The target is 7,8-dihydroneopterin aldolase from a Chthoniobacterales bacterium.

Target sequence: MSHPAEIGDAIHIQDLELAGRVGVPDEERAKPQRLTLSITIWPSGGFRQLDDELGKTVNYAEVCREVKHFVSGRTDRLIETLAEEIAAELLRRFPIAQVRLELRKFVLPDAKHVAVRITRPPAKK

Starting nanobody, numbered sequentially along the chain: QVQLQESGGGLVQAGGSLRLSCAVSGITFSDYFFYWYRQAPGKQRELVAIIFSDGFTIYADSAKGRFTISRDNTKNTVYLQMDNLKPEDTAVYYCNAEDGPDDYWGQGTQVTVSS

Modelled complex:
Amino acid sequence: MSHPAEIGDAIHIQDLELAGRVGVPDEERAKPQRLTLSITIWPSGGFRQLDDELGKTVNYAEVCREVKHFVSGRTDRLIETLAEEIAAELLRRFPIAQVRLELRKFVLPDAKHVAVRITRPPAKK
Amino acid sequence: QVQLQESGGGLVQAGGSLRLSCAVSGITFSDYFFYWYRQAPGKQRELVAIIFSDGFTIYADSAKGRFTISRDNTKNTVYLQMDNLKPEDTAVYYCNAEDGPDDYWGQGTQVTVSS
């Protein structure tokens, strides 16, 4: 469980717009659909030792660019799978200790969105 | 009612350029992603380019380096600048708008590239 003090320095990106071919029916994957992704990043080194140098932290503009391109190149059936792959890609590409994602899909006519939320690596028990 | 009206197609020699336009009405233009698709005779419709509501762009491999998608939110118009055209770019080009459950298409404009 988390300590009562600050749990760790984080960068938050709210509702990043994406275009992705995702869905169980083949026709849904044939065409990109709008998605949004909120991302919370806990950098490996935190904020205390950055020396005001971009190279010592996670470049959130680059994260946004890379995620937009990564998603646009995929054809996953499930948004759960897409979220898993985004998390894995971010952990591979950037010095991130932990990432939390909320991926939203708007295809349902009777709901504002459906969303999946994941944290990777998973929180400890 | 939503309307997407493509224009700017025509006949052009290989190596030439064309600029397609898509005039949009009946939606809040700034809220939408816009797409260019194309369909050659006997082939499936394929994505050419995406422009996000924030202006971010993504291109199909066949279009990279030669085509530029853009938008003008004051004129409610989407553009596709096509340079160094090749005979394989011959197709009907379609403008498309998407916002989750809403999916709107233009009638298409023919582009013919002669060798």

All structures here are computed, and every effect on binding is judged from those models rather than measured.

## Design 1: G100D

G100D, in the binder's CDR3, is predicted to be severely damaging. The glycine only grazes the target's R34 and F106, and with aspartate the complex cannot be modelled reliably. An acid might seem a good neighbour for arginine, but this loop may need glycine's flexibility or small size. The starting nanobody remains the incumbent.

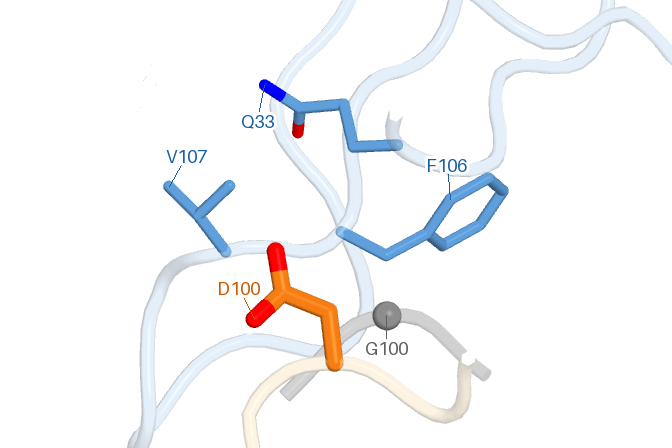
G100D near target Q33, F106 and V107, with the old side chain in gray, the new one in orange and target residues in blue. Only one of the repeated predictions is pictured each time, with dashes for its possible hydrogen bonds; the text goes by what most predictions agree on, which may be fewer bonds.

## Design 2: F33I

In CDR1, F33I is predicted to be advantageous. Phenylalanine lies across the target's strand residues E17, L18, A19 and R34, while isoleucine touches only E17 and R34.

Elsewhere, binder S53 gains a backbone hydrogen bond to target E17, and binder F56 and I58 reach the target's helix at R65 and H69, respectively. Binder I50 loses target A19, and binder F52 loses target K68. The smaller hydrophobic side chain may let CDR2 settle more favorably. This design becomes the incumbent.

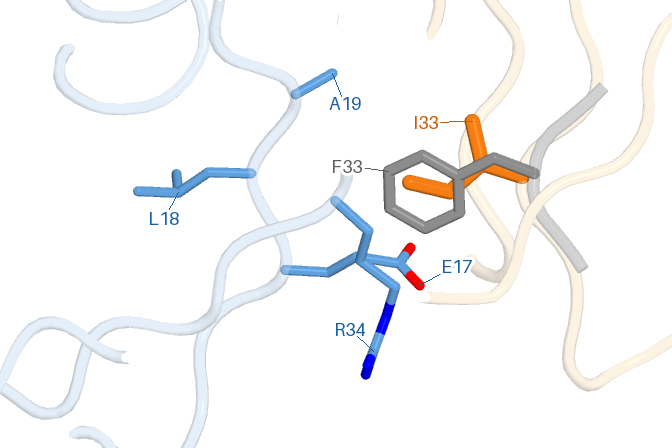
F33I beside target E17, L18, A19 and R34.

## Design 3: G100F

The models predict that G100F is damaging. The new CDR3 ring rests against the target's F106 and V107, which glycine at most brushed. Binder F52 also regains target K68, but binder E98 loses its packing against target R34. The added hydrophobic contact apparently does not repay the disturbance to the loop, so glycine stays.

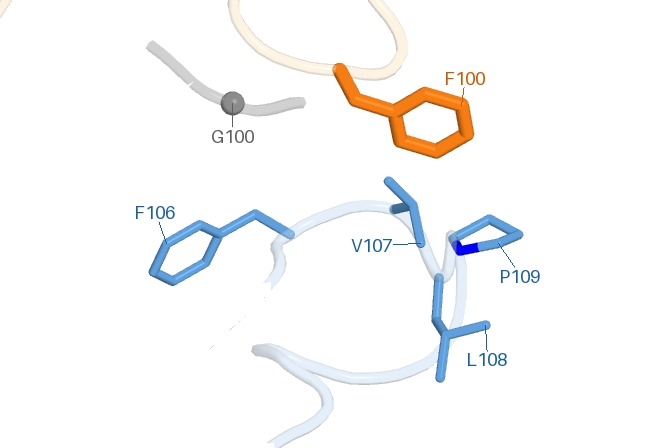
G100F near target F106, V107, L108 and P109, with the old binder laid onto the new pose.

## Design 4: I33V

I33V shortens the CDR1 side chain and is predicted to be highly damaging. Isoleucine bridges the target's E17 and R34, whereas the valine design has no dependable placement. Valine is just one carbon smaller, which suggests that isoleucine's reach matters. The incumbent keeps I33.

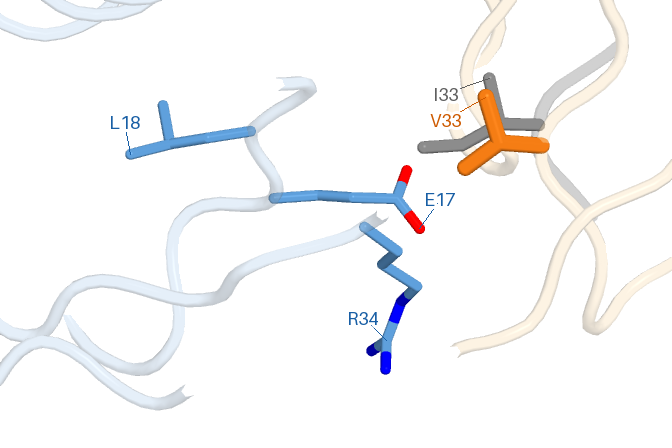
I33V with target E17, L18 and R34.

## Design 5: F52Y

For F52Y, in CDR2, the prediction is heavy damage. The incumbent's phenylalanine covers the target's E17, L18 and A19, and adding a hydroxyl leaves the binding mode uncertain. The longer, more polar ring may be hard to accommodate against this strand. The edit is dropped.

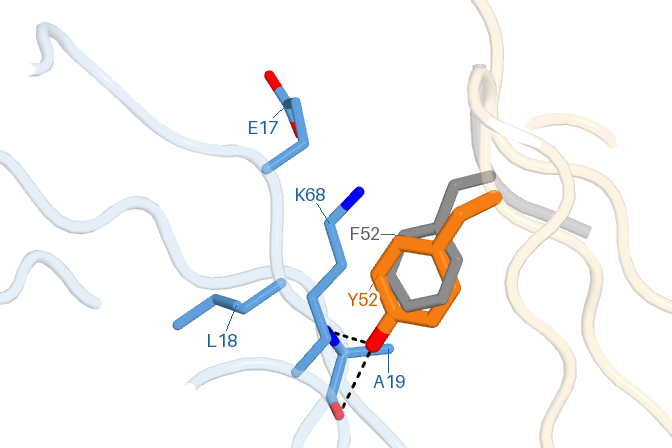
F52Y among target E17, L18, A19 and K68.

## Design 6: I58T

Also in CDR2, I58T is predicted to be very damaging. Isoleucine leans on H69 and S72 of the target's helix, but no trustworthy complex emerges with threonine. A shorter, polar side chain probably gives up useful nonpolar contact, and I58 is retained.

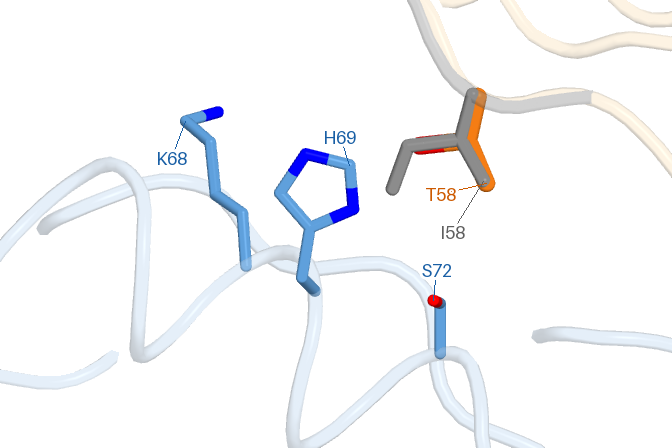
I58T by target K68, H69 and S72, with the variant laid onto the earlier design's pose.

## Design 7: F52I

F52I is predicted to do severe damage. The binder gives up the ring that covers target E17, L18 and A19, and its position becomes unclear. Isoleucine is still hydrophobic, so shape may be the problem, since it branches right next to the backbone. The incumbent stands.

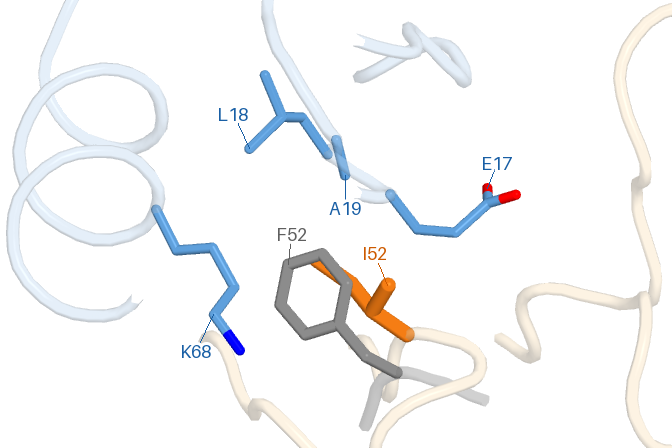
F52I alongside target E17, L18, A19 and K68.

## Design 8: I58W

I58W is predicted to be strongly damaging. Where isoleucine meets the target's H69 and S72, tryptophan yields no convincing arrangement. Given the threonine result, this spot seems to suit a medium-sized nonpolar side chain, and an indole may simply be too large. Isoleucine stays.

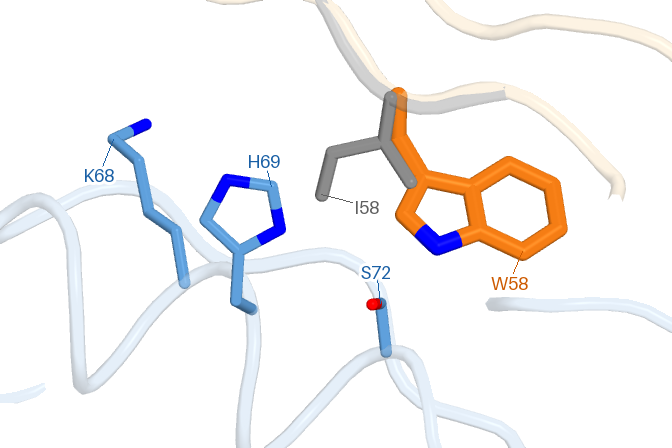
I58W near target K68, H69 and S72, with the variant superposed on the earlier design's pose.

## Design 9: F52L

The CDR2 edit F52L is predicted to be advantageous. Leucine gives up phenylalanine's contacts with target E17, L18 and A19 and sits against K68, whose long hydrocarbon stem can partner a nonpolar group. Binder I50 recovers target A19, although binder I58 loses target H69 and binder D103 loses its salt bridge to target K31.

Leucine is more compact than either aromatic and branches farther out than isoleucine, which may make it the better fit between strand and helix. The incumbent now carries F33I and F52L.

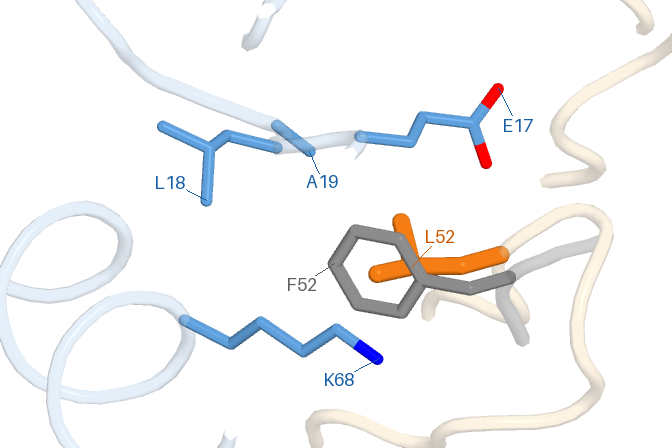
F52L with target E17, L18, A19 and K68.

## Design 10: D99N

D99N removes a charge from CDR3 and is predicted to be advantageous. The incumbent's aspartate takes part in a backbone hydrogen bond with target R34, while asparagine makes only glancing contact with it. The contacts do not explain the gain, though a neutral residue may ease repulsion beside the binder's acidic E98. D99N joins the incumbent.

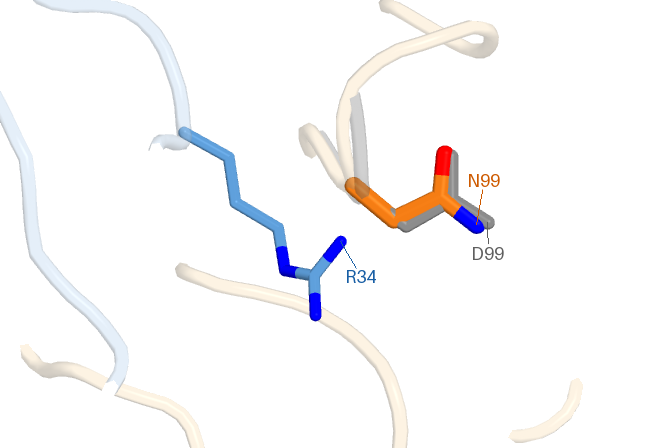
D99N next to target R34.

## Design 11: Y35F

Y35F, in CDR1, is predicted to be seriously damaging. Both rings lie against the target's P32, but binder E98 no longer packs against target R34. The tyrosine hydroxyl may help organize this part of the interface, although the contacts do not show how. Y35 is kept.

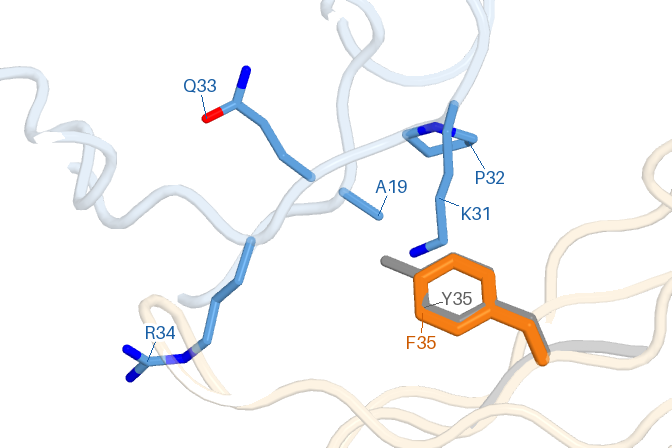
Y35F near target A19, K31, P32, Q33 and R34.

## Design 12: S53D

The prediction for S53D, in CDR2, is major damage. Serine holds the target's E17 through backbone and side-chain hydrogen bonds, and the aspartate design cannot be placed with confidence. Replacing a hydrogen-bond donor with a negative charge beside glutamate probably turns attraction into repulsion. The incumbent keeps serine.

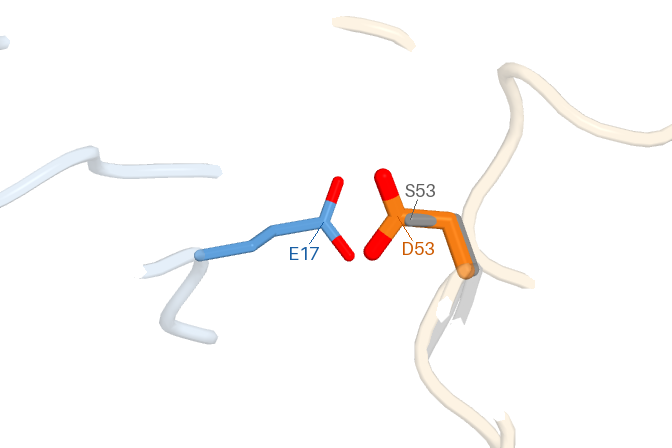
S53D facing target E17, with the variant laid onto the earlier design's pose.

## Design 13: D103Y

In CDR3, D103Y is predicted to be highly damaging. The incumbent's aspartate again forms a salt bridge with target K31, whereas tyrosine finds no lasting partner. Binder Y35 gains a hydrogen bond to the backbone of target P32, but that apparently cannot make up for the lost charge pair. The edit is discarded.

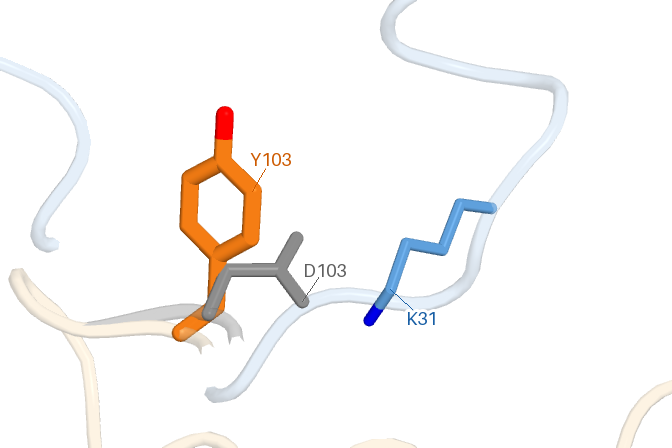
D103Y beside target K31.

## Design 14: N99E

N99E returns an acid to this CDR3 position and is predicted to be severely damaging. Asparagine just brushes target R34, and glutamate makes no consistent contact with the target. Binder L52 now touches target E17, but binder D54 also comes close to that glutamate, putting like charges together. Both acids fare worse than asparagine, suggesting that negative charge is unwelcome here. N99 stays.

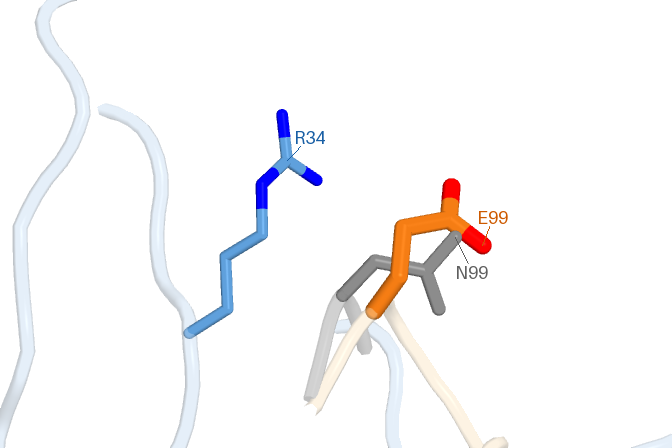
N99E near target R34.

## Design 15: I33H

Heavy damage is predicted for I33H in CDR1. Isoleucine spans the target's E17 and R34, while histidine leaves the complex poorly defined. Despite their charges, these residues may be offering mainly their hydrocarbon stems, which would suit a polar ring poorly. The incumbent is unchanged.

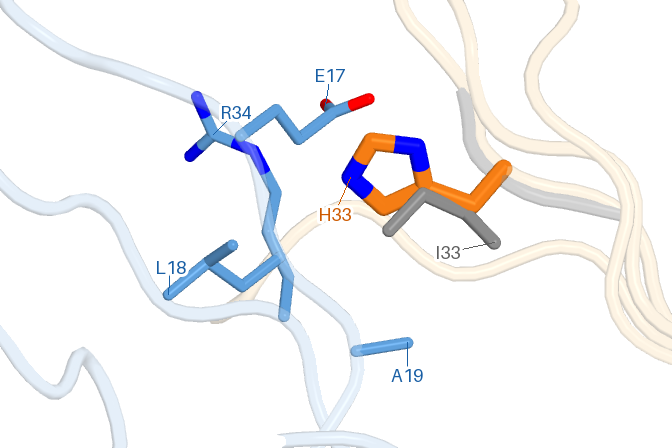
I33H with target E17, L18, A19 and R34, the variant superposed on the earlier design's pose.

## Design 16: I33F

I33F restores the original CDR1 residue and is predicted to be very damaging. The ring adds target L18 and A19 to isoleucine's contacts with E17 and R34, but binder S53 loses its hydrogen bonds to target E17. This supports the idea that bulk here keeps CDR2 from seating well. Isoleucine is retained.

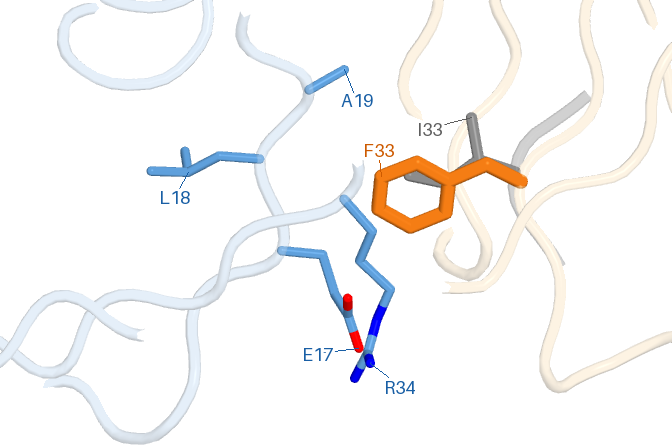
I33F against target E17, L18, A19 and R34.

## Design 17: L52Q

L52Q, in CDR2, is predicted to be strongly damaging. Leucine rests on the target's K68, and glutamine produces no reliable model of the complex. The two are similar in size, so the position probably needs nonpolar character as well as the appropriate shape. The incumbent holds.

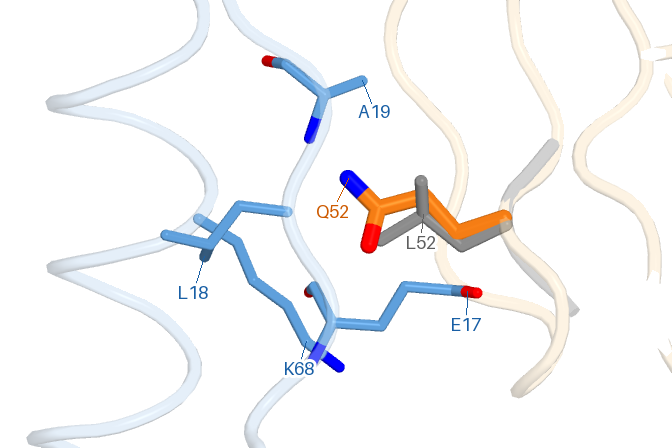
L52Q near target E17, L18, A19 and K68, with the variant laid onto the earlier design's pose.

## What the target wants

The best design combines F33I, F52L and D99N. It is predicted to be far better than the start, with moderate confidence in its modelled interface.

Final sequence: QVQLQESGGGLVQAGGSLRLSCAVSGITFSDYIFYWYRQAPGKQRELVAIILSDGFTIYADSAKGRFTISRDNTKNTVYLQMDNLKPEDTAVYYCNAENGPDDYWGQGTQVTVSS

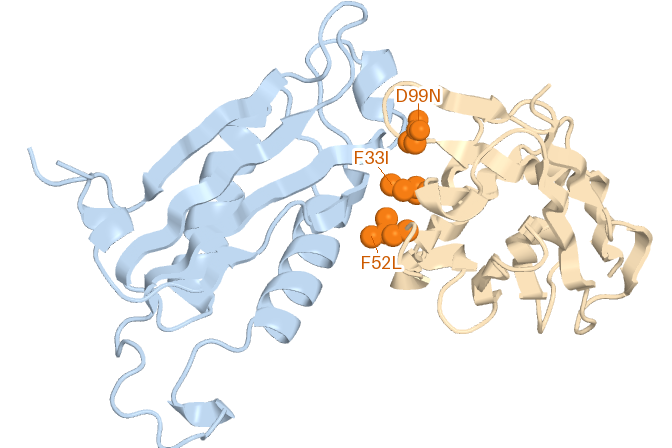
The final complex, with the target in pale blue, the binder in pale orange and side chains that differ from the start as orange spheres.

Along the target's strands, the predictions favor isoleucine at binder position 33, spanning E17 and R34, and serine at 53, hydrogen bonding to E17. Against the helix, they favor medium-sized aliphatic residues, with binder L52 on target K68 and binder I58 on target S72. Binder D54 pairs with target K68, and binder F56 covers target R65, K68 and H69, though neither was varied.

At the target's K31 and P32 loop, the models prefer an acid at binder position 103 and tyrosine at 35. The binder's Y37, N96 and W105 also meet K31, its I50 touches A19 and P32, and its E98 holds Q33 and R34. These supporting positions were likewise untested. Nearby in CDR3, asparagine at 99 and glycine at 100 fare best.

The predictions argue against acids at binder positions 53, 99 and 100, against aromatic or polar replacements at 33, 52 and 58, and against large rings at 100 and 103. Even close relatives, such as valine at 33, isoleucine at 52 and phenylalanine at 35, fare poorly. In these models, precise fit counts for more than touching extra target surface.